Recognition of a bacterial NIPSNAP domain by a nanobody

A tryptophan in a strand near the C-terminus marks this site on a bacterial NIPSNAP domain-containing protein, with a helix and several loops nearby. The binder is a 125-residue nanobody, numbered sequentially rather than by an antibody convention. All structures and outcomes here are computed predictions, and none has been measured.

Target: MDRGLWITWYDLPAAGRDAYLSWLHGAYVPKVLARPGVLWAAHYASEEKETVVLSGEKGRLKHVESGVVPAGDRFILLFGGEEAHVFANPTPAAFHAELPEKDRNMLAMRIGERANIMTEYSRVLGPAAGKPAPDMALSPGIQLGSFNAGSHEDEDELAAWYAQWRMPCMEKLPGCVRVRNLASVSGWAKHGILYEFTSVAARNEHFVHHESSNPEMEAWTDRVVRKLVHAPGSPSLAHRIWPPIKT

Starting nanobody: QVQLVESGGGSVQAGGSLRLSCVASGDTDSINSMGWFRQAPGKEREGVAALRIFYGLTYYADSVKGRFTVSLDNAKNTVYLQMNSLKPEDTALYYCAAADRPFVNFGRRGRVDYWGQGTQVTVSA

This is the structural model for those sequences.
Amino acid sequence: MDRGLWITWYDLPAAGRDAYLSWLHGAYVPKVLARPGVLWAAHYASEEKETVVLSGEKGRLKHVESGVVPAGDRFILLFGGEEAHVFANPTPAAFHAELPEKDRNMLAMRIGERANIMTEYSRVLGPAAGKPAPDMALSPGIQLGSFNAGSHEDEDELAAWYAQWRMPCMEKLPGCVRVRNLASVSGWAKHGILYEFTSVAARNEHFVHHESSNPEMEAWTDRVVRKLVHAPGSPSLAHRIWPPIKT
Amino acid sequence: QVQLVESGGGSVQAGGSLRLSCVASGDTDSINSMGWFRQAPGKEREGVAALRIFYGLTYYADSVKGRFTVSLDNAKNTVYLQMNSLKPEDTALYYCAAADRPFVNFGRRGRVDYWGQGTQVTVSA
């Protein structure tokens, strides 16, 4: 029922950051959560680039050339809705235009802002999925991919690899809560993938080397990943800063 | 299977105050929203106040902002509606409501999973 996502990547200056965060969490997020069909909100801080451990061979990831899309990646704001049209009625731009001047001035602090309205087209639950889990909040740790593939043939292989290998693997991966395949309704890039973990540490412990005992599948993953062109900073590894992680 | 039981209704003169209570019992772990709706004779049921439990956020109909306060006591599974500066227009049957998702249409009877029996509030001029 929460198949629509509105995702925003951006940076913040050091000056005024605390005031922005207080405003975002205390005023802006509650306004969006009051909209019909908006179900949840979560705000993430990306891990420092030096601490991110990626799976597979170094250098296999490709990123879009500098200047092609906005490059902010230090903060990720996500809203979930019943469906993607929730975030097109009104659109983000139209919604922001109707906000008071104070709110618009705070939004203007965002650097390199990139927004994407997405629809989920598949999901799997991992071993750490909660029971019962009545809240709609996202997990404490996430890995978020934002990328395009090349040809139609490349997209078919990506889809096959997700359906046959990656998604089934995540159903069994310790510390994995949920994984969602995303497609863009509006914004760059066409494809998204949202992994949820109990923590960034759990992702680092269990995800990074999960294919090492299966060389044939590891080679397939390498071929698929080498055909993707990522947004700046993708894949993002991030921890939730709002709602705060308890304990 | 959630049961909601309201109390605290009654008669009061305009300008007075009342406090409504709603005790939730049963499988309350599934509830993400609680709130209050009301229905005056001959009118449609309308939303009054709502609480998003996980986020600790409260929302009010424009007609009651500044006068009514919704709150939750998690230890008692009880939601309250403090009604101050009451007006004759507030006369209605007040219902407690709960859902496992946010109320979609706050100003109207939306996607509510559980209703209480209602408690009458009457405000004399």
């Amino acid at each position: 029922m929460d198949r629509g996502l509105w995702i925003t990547w951006y940076d913040l200056p050091a000056a005024g950051r605390d005031a922005y965060l207080s405003w975002l969490h205390g005023a802006y997020v509650p306004k969006v959560l009051a909209r019909p069909g908006v179900l949840w909100a979560a705000h993430y801080a990306s891990e420092e680039k030096e601490t991110v451990v990626l799976s597979g061979e170094k250098g296999r990831l490709k990123h879009v050339e500098s200047g092609v899309v906005p490059a902010g990646d230090r903060f990720i704001l996500l809203f979930g809705g019943e469906e993607a049209h929730v975030f097109a009625n009104p659109t983000p731009a139209a919604f922001h235009a109707e906000l008071p001047e104070k709110d618009r001035n705070m939004l203007a602090m965002r650097i390199g802002e990139r927004a994407n309205i997405m629809t989920e087209y598949s999901r799997v639950l991992g071993p750490a999925a909660g029971k019962p889990a009545p809240d709609m909040a996202l997990s404490p740790g996430i890995q978020l991919g934002s990328f395009n593939a090349g040809s139609h043939e490349d997209e078919d292989e990506l889809a096959a690899w997700y359906a046959q290998w990656r998604m089934p693997c995540m159903e069994k991966l310790p510390g994995c809560v949920r994984v969602r395949n995303l497609a863009s309704v509006s914004g760059w890039a066409k494809h998204g993938i949202l992994y949820e973990f109990t923590s960034v540490a759990a992702r680092n412990e269990h995800f990074v080397h999960h294919e090492s005992s299966n060389p044939e599948m590891e080679a397939w993953t390498d071929r698929v990943v080498r055909k993707l062109v990522h947004a700046p900073g993708s894949p993002s590894l991030a921890h939730r800063i709002w709602p705060p992680i308890k304990t | 299977q959630v049961q909601l039981v309201e109390s605290g209704g009654g008669s009061v003169q305009a300008g007075g105050s009342l406090r409504l209570s709603c005790v939730a019992s049963g499988d309350t772990d599934s509830i993400n929203s609680m709130g209050w709706f009301r229905q005056a004779p001959g009118k449609e049921r309308e939303g009054v106040a709502a609480l998003r439990i996980f986020y600790g956020l409260t929302y009010y109909a424009d007609s009651v902002k500044g006068r009514f306060t919704v709150s939750l006591d998690n230890a008692k599974n009880t939601v309250y509606l403090q009604m101050n500066s009451l007006k004759p227009e507030d006369t209605a049957l007040y219902y407690c409501a709960a859902a496992d998702r946010p109320f979609v249409n706050f100003g109207r009877r939306g996607r509510v999973d559980y209703w209480g029996q209602g408690t009458q509030v009457t405000v004399s001029a």

The nanobody initially binds through CDR2 and CDR3, reaching target W242, the helix bearing P30, L33 and A34, and the strand from L39 to A41. Each mutant is made from the current lead, the best design so far, and compared with it.

1. D29W replaces a CDR1 aspartate that has no stable contact with the target. The mutant is predicted to have lower affinity and is set aside. No reliable pose emerges, so contacts cannot explain the loss.

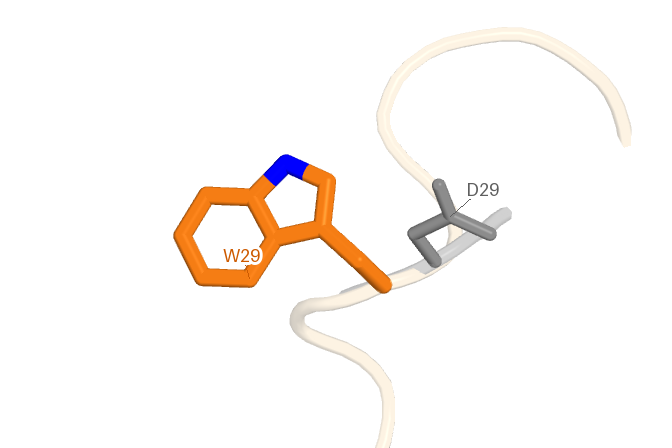
D29W, with no target residue near enough to draw; close-ups show old side chains in gray, new ones in orange and target residues in blue. Throughout, dashed lines are the polar contacts of just the one model drawn; a bond that most other predictions lack is treated as absent in the text.

2. L57I changes a CDR2 leucine lying against target P30, while A99G trims a CDR3 residue with no lasting contact. According to the prediction, this mutant binds better, and it becomes the current lead. I57 reaches both P30 and W242, and binder N32 gains a hydrogen bond to the backbone of target D135. G99 makes no steady contact. Isoleucine's branching may fit the two rings better, but neither mutation is tested alone.

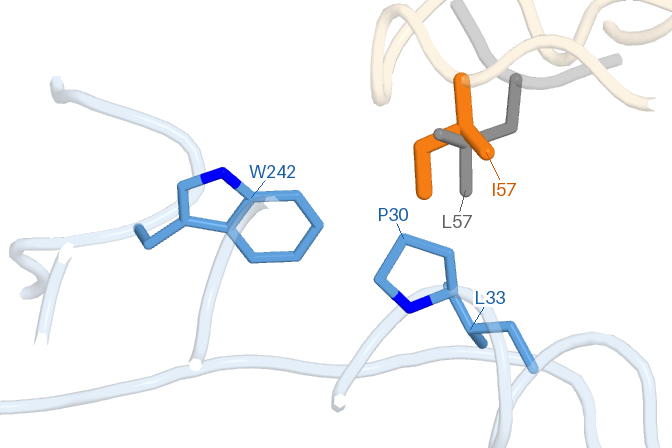
L57I beside target P30, L33 and W242.

3. Y59L removes a CDR2 tyrosine that hydrogen-bonds to the backbone of target P30. For predicted binding the mutation is very harmful, and Y59 stays. The complex cannot be placed with confidence. Leucine is shorter and has no hydroxyl, so it probably cannot supply this polar anchor on the helix.

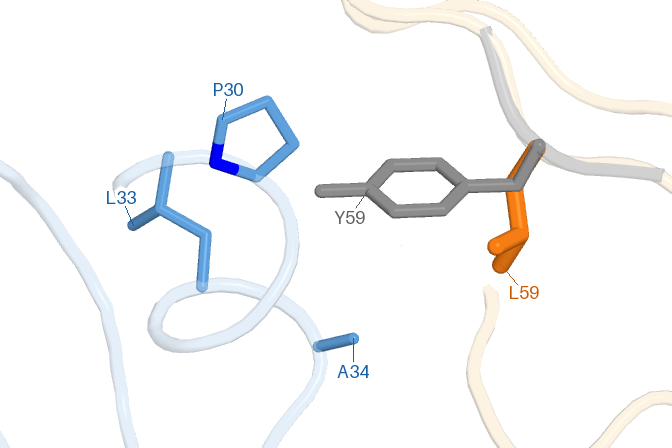
Y59L laid onto the earlier pose, with target P30, L33 and A34.

4. N105G removes a CDR3 side chain that hydrogen-bonds to the backbone of target A34. With it included, the nanobody is expected to outbind the current lead, which it replaces. G105 only grazes A34, while binder Y59 now also rests against P30. Glycine's backbone freedom may let the loop settle in a way that outweighs the lost bond.

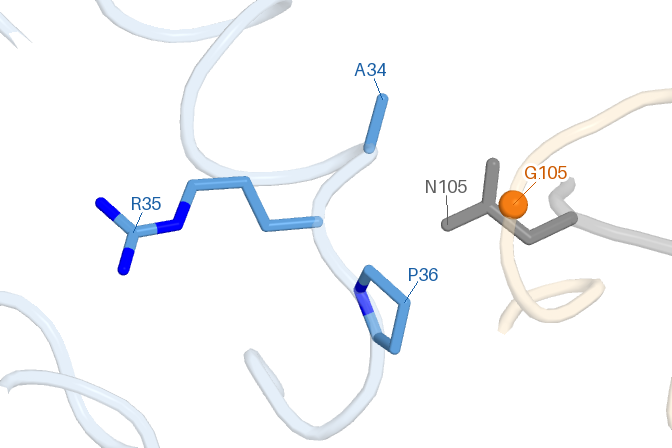
N105G near target A34, R35 and P36.

5. F54M replaces a CDR2 ring lying on target P134, A137 and P243. It comes with R111E in CDR3, where an arginine that initially paired with target E82 now has no steady partner. The calculation suggests poorer binding, and both mutations are dropped. M54 touches M136 instead, E111 brings a negative charge close to E82, and binder Y55 leaves W40 for L33 and the A41 backbone. Lost ring packing and charge repulsion are both plausible causes.

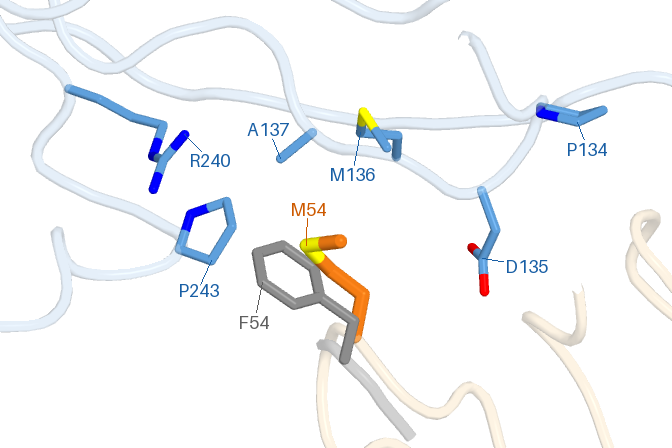
F54M with target P134, M136, A137 and P243.

6. R52F removes a CDR2 arginine that hydrogen-bonds to the target L39 backbone and forms a salt bridge with D135. P102T changes a CDR3 proline that just brushes target V38. The pair is predicted to lower affinity and is not kept. In a shifted pose, both new residues lie on L33 and T102 bonds to the L39 backbone, but binder N32 and Y55 lose D135. Phenylalanine cannot replace arginine's charge, a likely cost, although the threonine may also contribute.

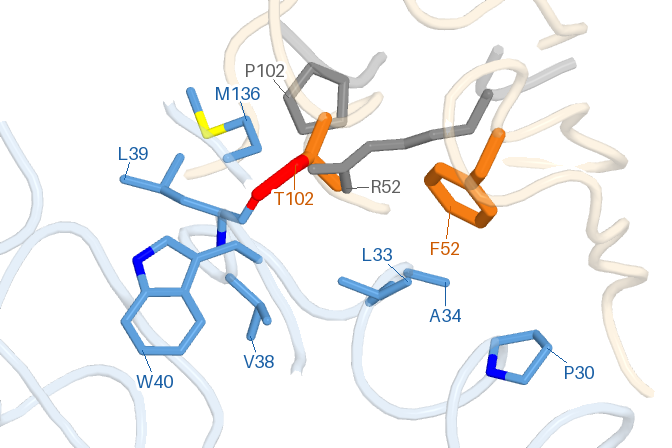
R52F and P102T among target L33, A34, V38, L39 and W40.

7. F54L and Y55M replace adjacent CDR2 rings. F54 covers target P134, A137 and P243, while Y55 lies against W40, D135, W242 and P243 and bonds to the D135 backbone. According to the prediction, this mutant binds far worse, so the lead stands. No dependable pose is found. Aliphatic chains probably match these tryptophans and prolines less well than flat rings, though the two effects cannot be separated.

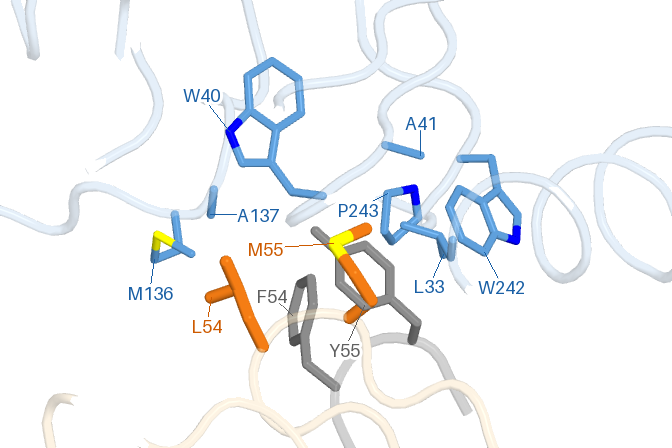
F54L and Y55M with target W40, A137, W242 and P243.

8. G107K adds a long, charged side chain at a CDR3 position with no stable target contact. For predicted binding it is essentially inconsequential, and it is not carried forward. K107 finds no partner either, which probably explains the tolerance.

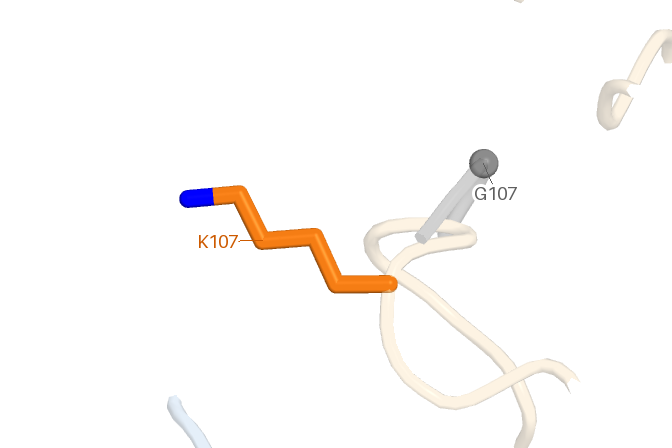
G107K, with the old binder laid onto the new pose and no target residue near enough to draw.

9. Y55F removes the hydroxyl from the tyrosine that sits against target W40, W242 and P243 and bonds to the D135 backbone. V104L enlarges a CDR3 residue resting on target P36. With both included, the nanobody is expected to fall far short of the current lead, and neither is kept. Its placement is uncertain. The missing hydrogen bond may be responsible, but so may crowding at P36.

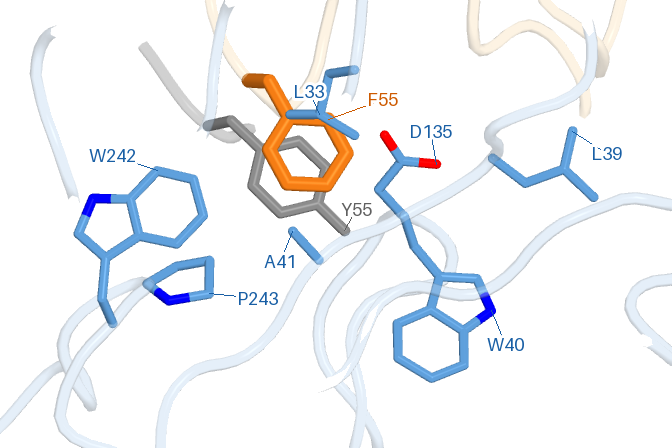
Y55F with target W40, A41, D135, W242 and P243.

10. P102I replaces the CDR3 proline that lightly touches target V38. The calculation suggests much better binding, and this mutant becomes the current lead. I102 itself has no steady contact, but the pose shifts, bringing binder R101 onto L39 and F103 onto A34. These gains come despite binder Y59 leaving A34 and D100 approaching the like-charged D135. The benefit is probably indirect: exchanging the constrained proline for isoleucine may let the loop present its neighbouring residues better.

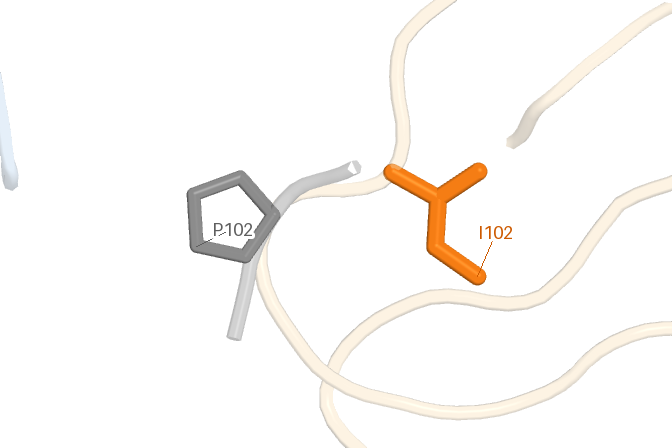
P102I, with the old binder laid onto the new pose and no target residue near enough to draw.

11. F106Y adds a hydroxyl to a CDR3 ring lying on target A34. The mutant is predicted to have about the same affinity, and the lead keeps F106. Y106 makes the same contact, suggesting that the ring does the work and the hydroxyl adds little.

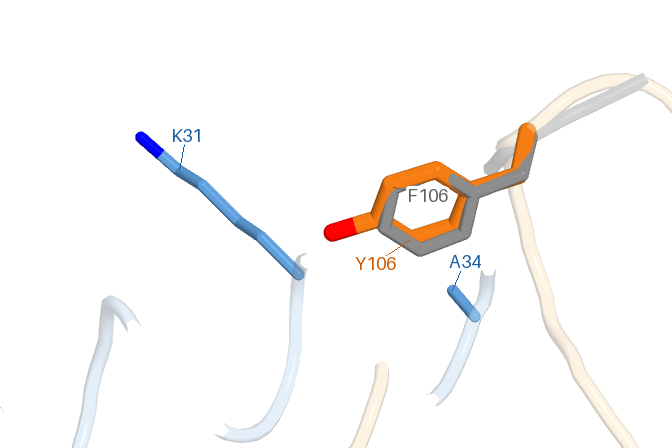
F106Y near target K31 and A34.

12. F103W enlarges the CDR3 ring that covers target L33 and A34. According to the prediction, it binds worse than the current lead, so F103 remains. W103 touches the same two residues, leaving the loss unexplained by contacts. The larger indole may simply fit this helix face less comfortably.

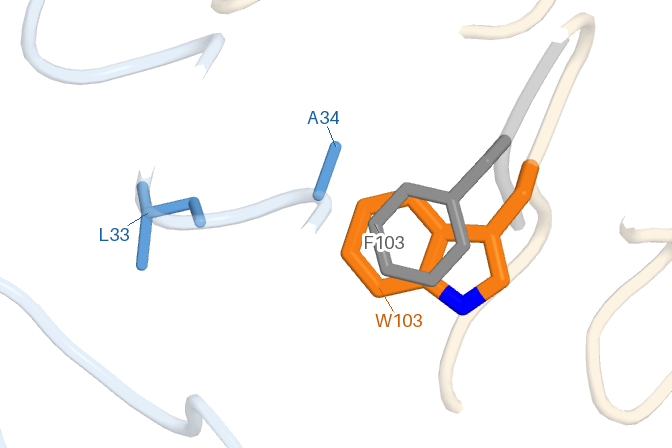
F103W against target L33 and A34.

13. R101H shortens the CDR3 side chain that lies on target L39. For predicted binding it is strongly harmful, and it is discarded. H101 still touches L39 and adds a hydrogen bond to the G37 backbone. However, binder R52 loses its salt bridge to D135, N32 leaves that residue, and F54 leaves P134. Arginine's length or charge may help hold the orientation that supports these contacts.

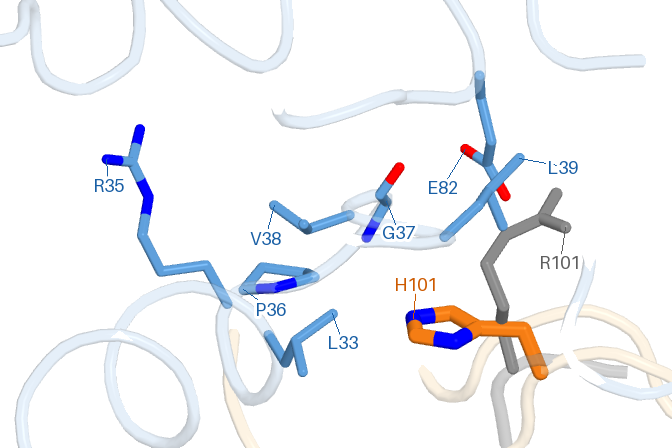
R101H, with the old binder laid onto the new pose, near target G37, V38, L39 and E82.

14. R101N puts a small, neutral amide in place of the same arginine on target L39. With it, the nanobody is expected to bind far more weakly, and R101 is retained. N101 bonds to the backbones of L33, R35 and V38, but the pose shifts, F54 again leaves P134, and binder R108 loses its bond to the A34 backbone. As with histidine, new local hydrogen bonds apparently fail to repay the disturbance elsewhere.

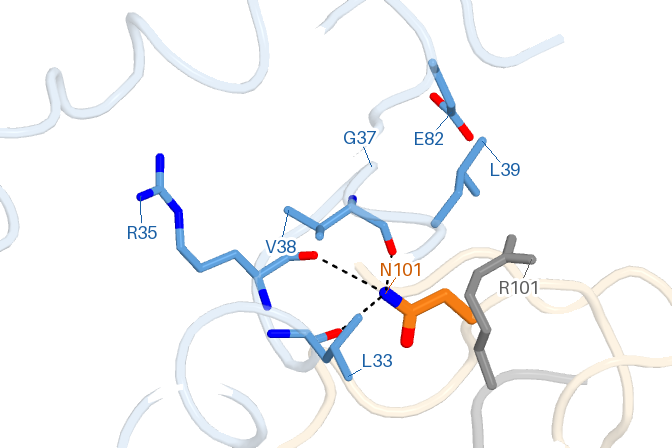
R101N with target L33, R35, V38 and L39.

15. Y55H substitutes a smaller, polar ring for the tyrosine that contacts target W40, W242 and P243 and bonds to the D135 backbone. The calculation suggests much poorer binding, and the lead is unchanged. H55 keeps those three packing partners but bonds to the A41 backbone instead. Binder R101 gains a salt bridge with E82, while N32, R52 and F54 lose contacts at D135 or P134. Tyrosine probably offers a combination of ring, reach and hydroxyl that histidine, phenylalanine and methionine each lack.

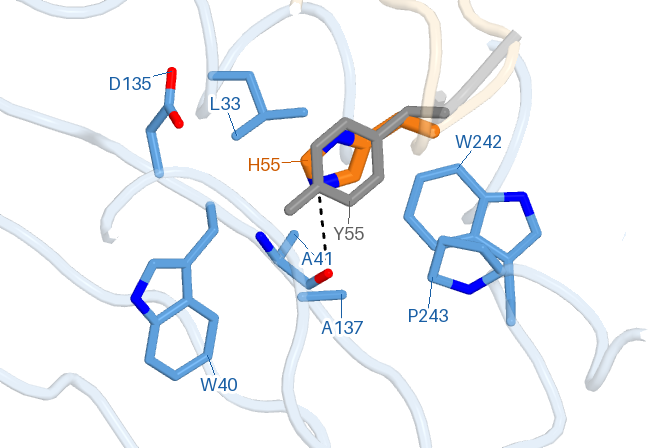
Y55H with target W40, A41, D135, W242 and P243.

The best design overall is mutant 10, carrying L57I, A99G, P102I and N105G. It is predicted to bind far better than the starting nanobody, with a confidently modelled interface.

Final nanobody: QVQLVESGGGSVQAGGSLRLSCVASGDTDSINSMGWFRQAPGKEREGVAALRIFYGITYYADSVKGRFTVSLDNAKNTVYLQMNSLKPEDTALYYCAAGDRIFVGFGRRGRVDYWGQGTQVTVSA

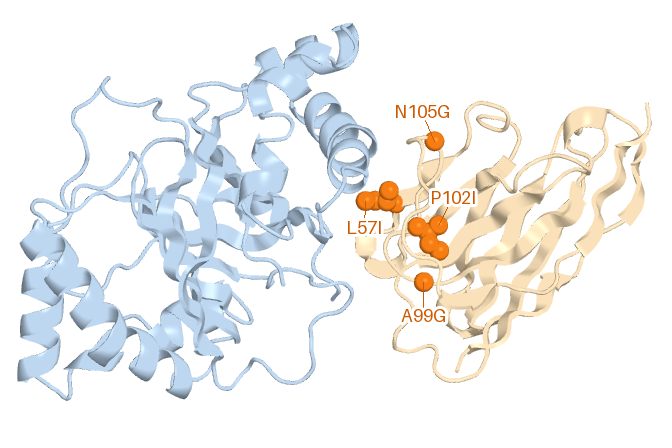
The final complex, with the target in pale blue, the binder in pale orange and side chains that differ from the start as orange spheres.

The predictions favor a binder whose CDR2 combines hydrophobic packing with polar anchors. Tyrosine at 55 lies against target W40, W242 and P243 while bonding to the D135 backbone, and tyrosine at 59 bonds to the P30 backbone. Phenylalanine at 54, isoleucine at 57 and arginine at 52 complete this face, covering target prolines and pairing with D135, although their support comes from paired mutations.

In CDR3, the predictions favor arginine at 101 on target L39, phenylalanine at 103 on L33 and A34, and either phenylalanine or tyrosine at 106. Isoleucine at 102 and glycine at 105 seem to help through loop shape. They disfavor shorter polar residues at 101, a larger ring at 103, replacement of either anchoring tyrosine and, less certainly, an acid near target E82. Extra hydrogen bonds appear to be a poor trade when they cost the hold on target P134 and D135.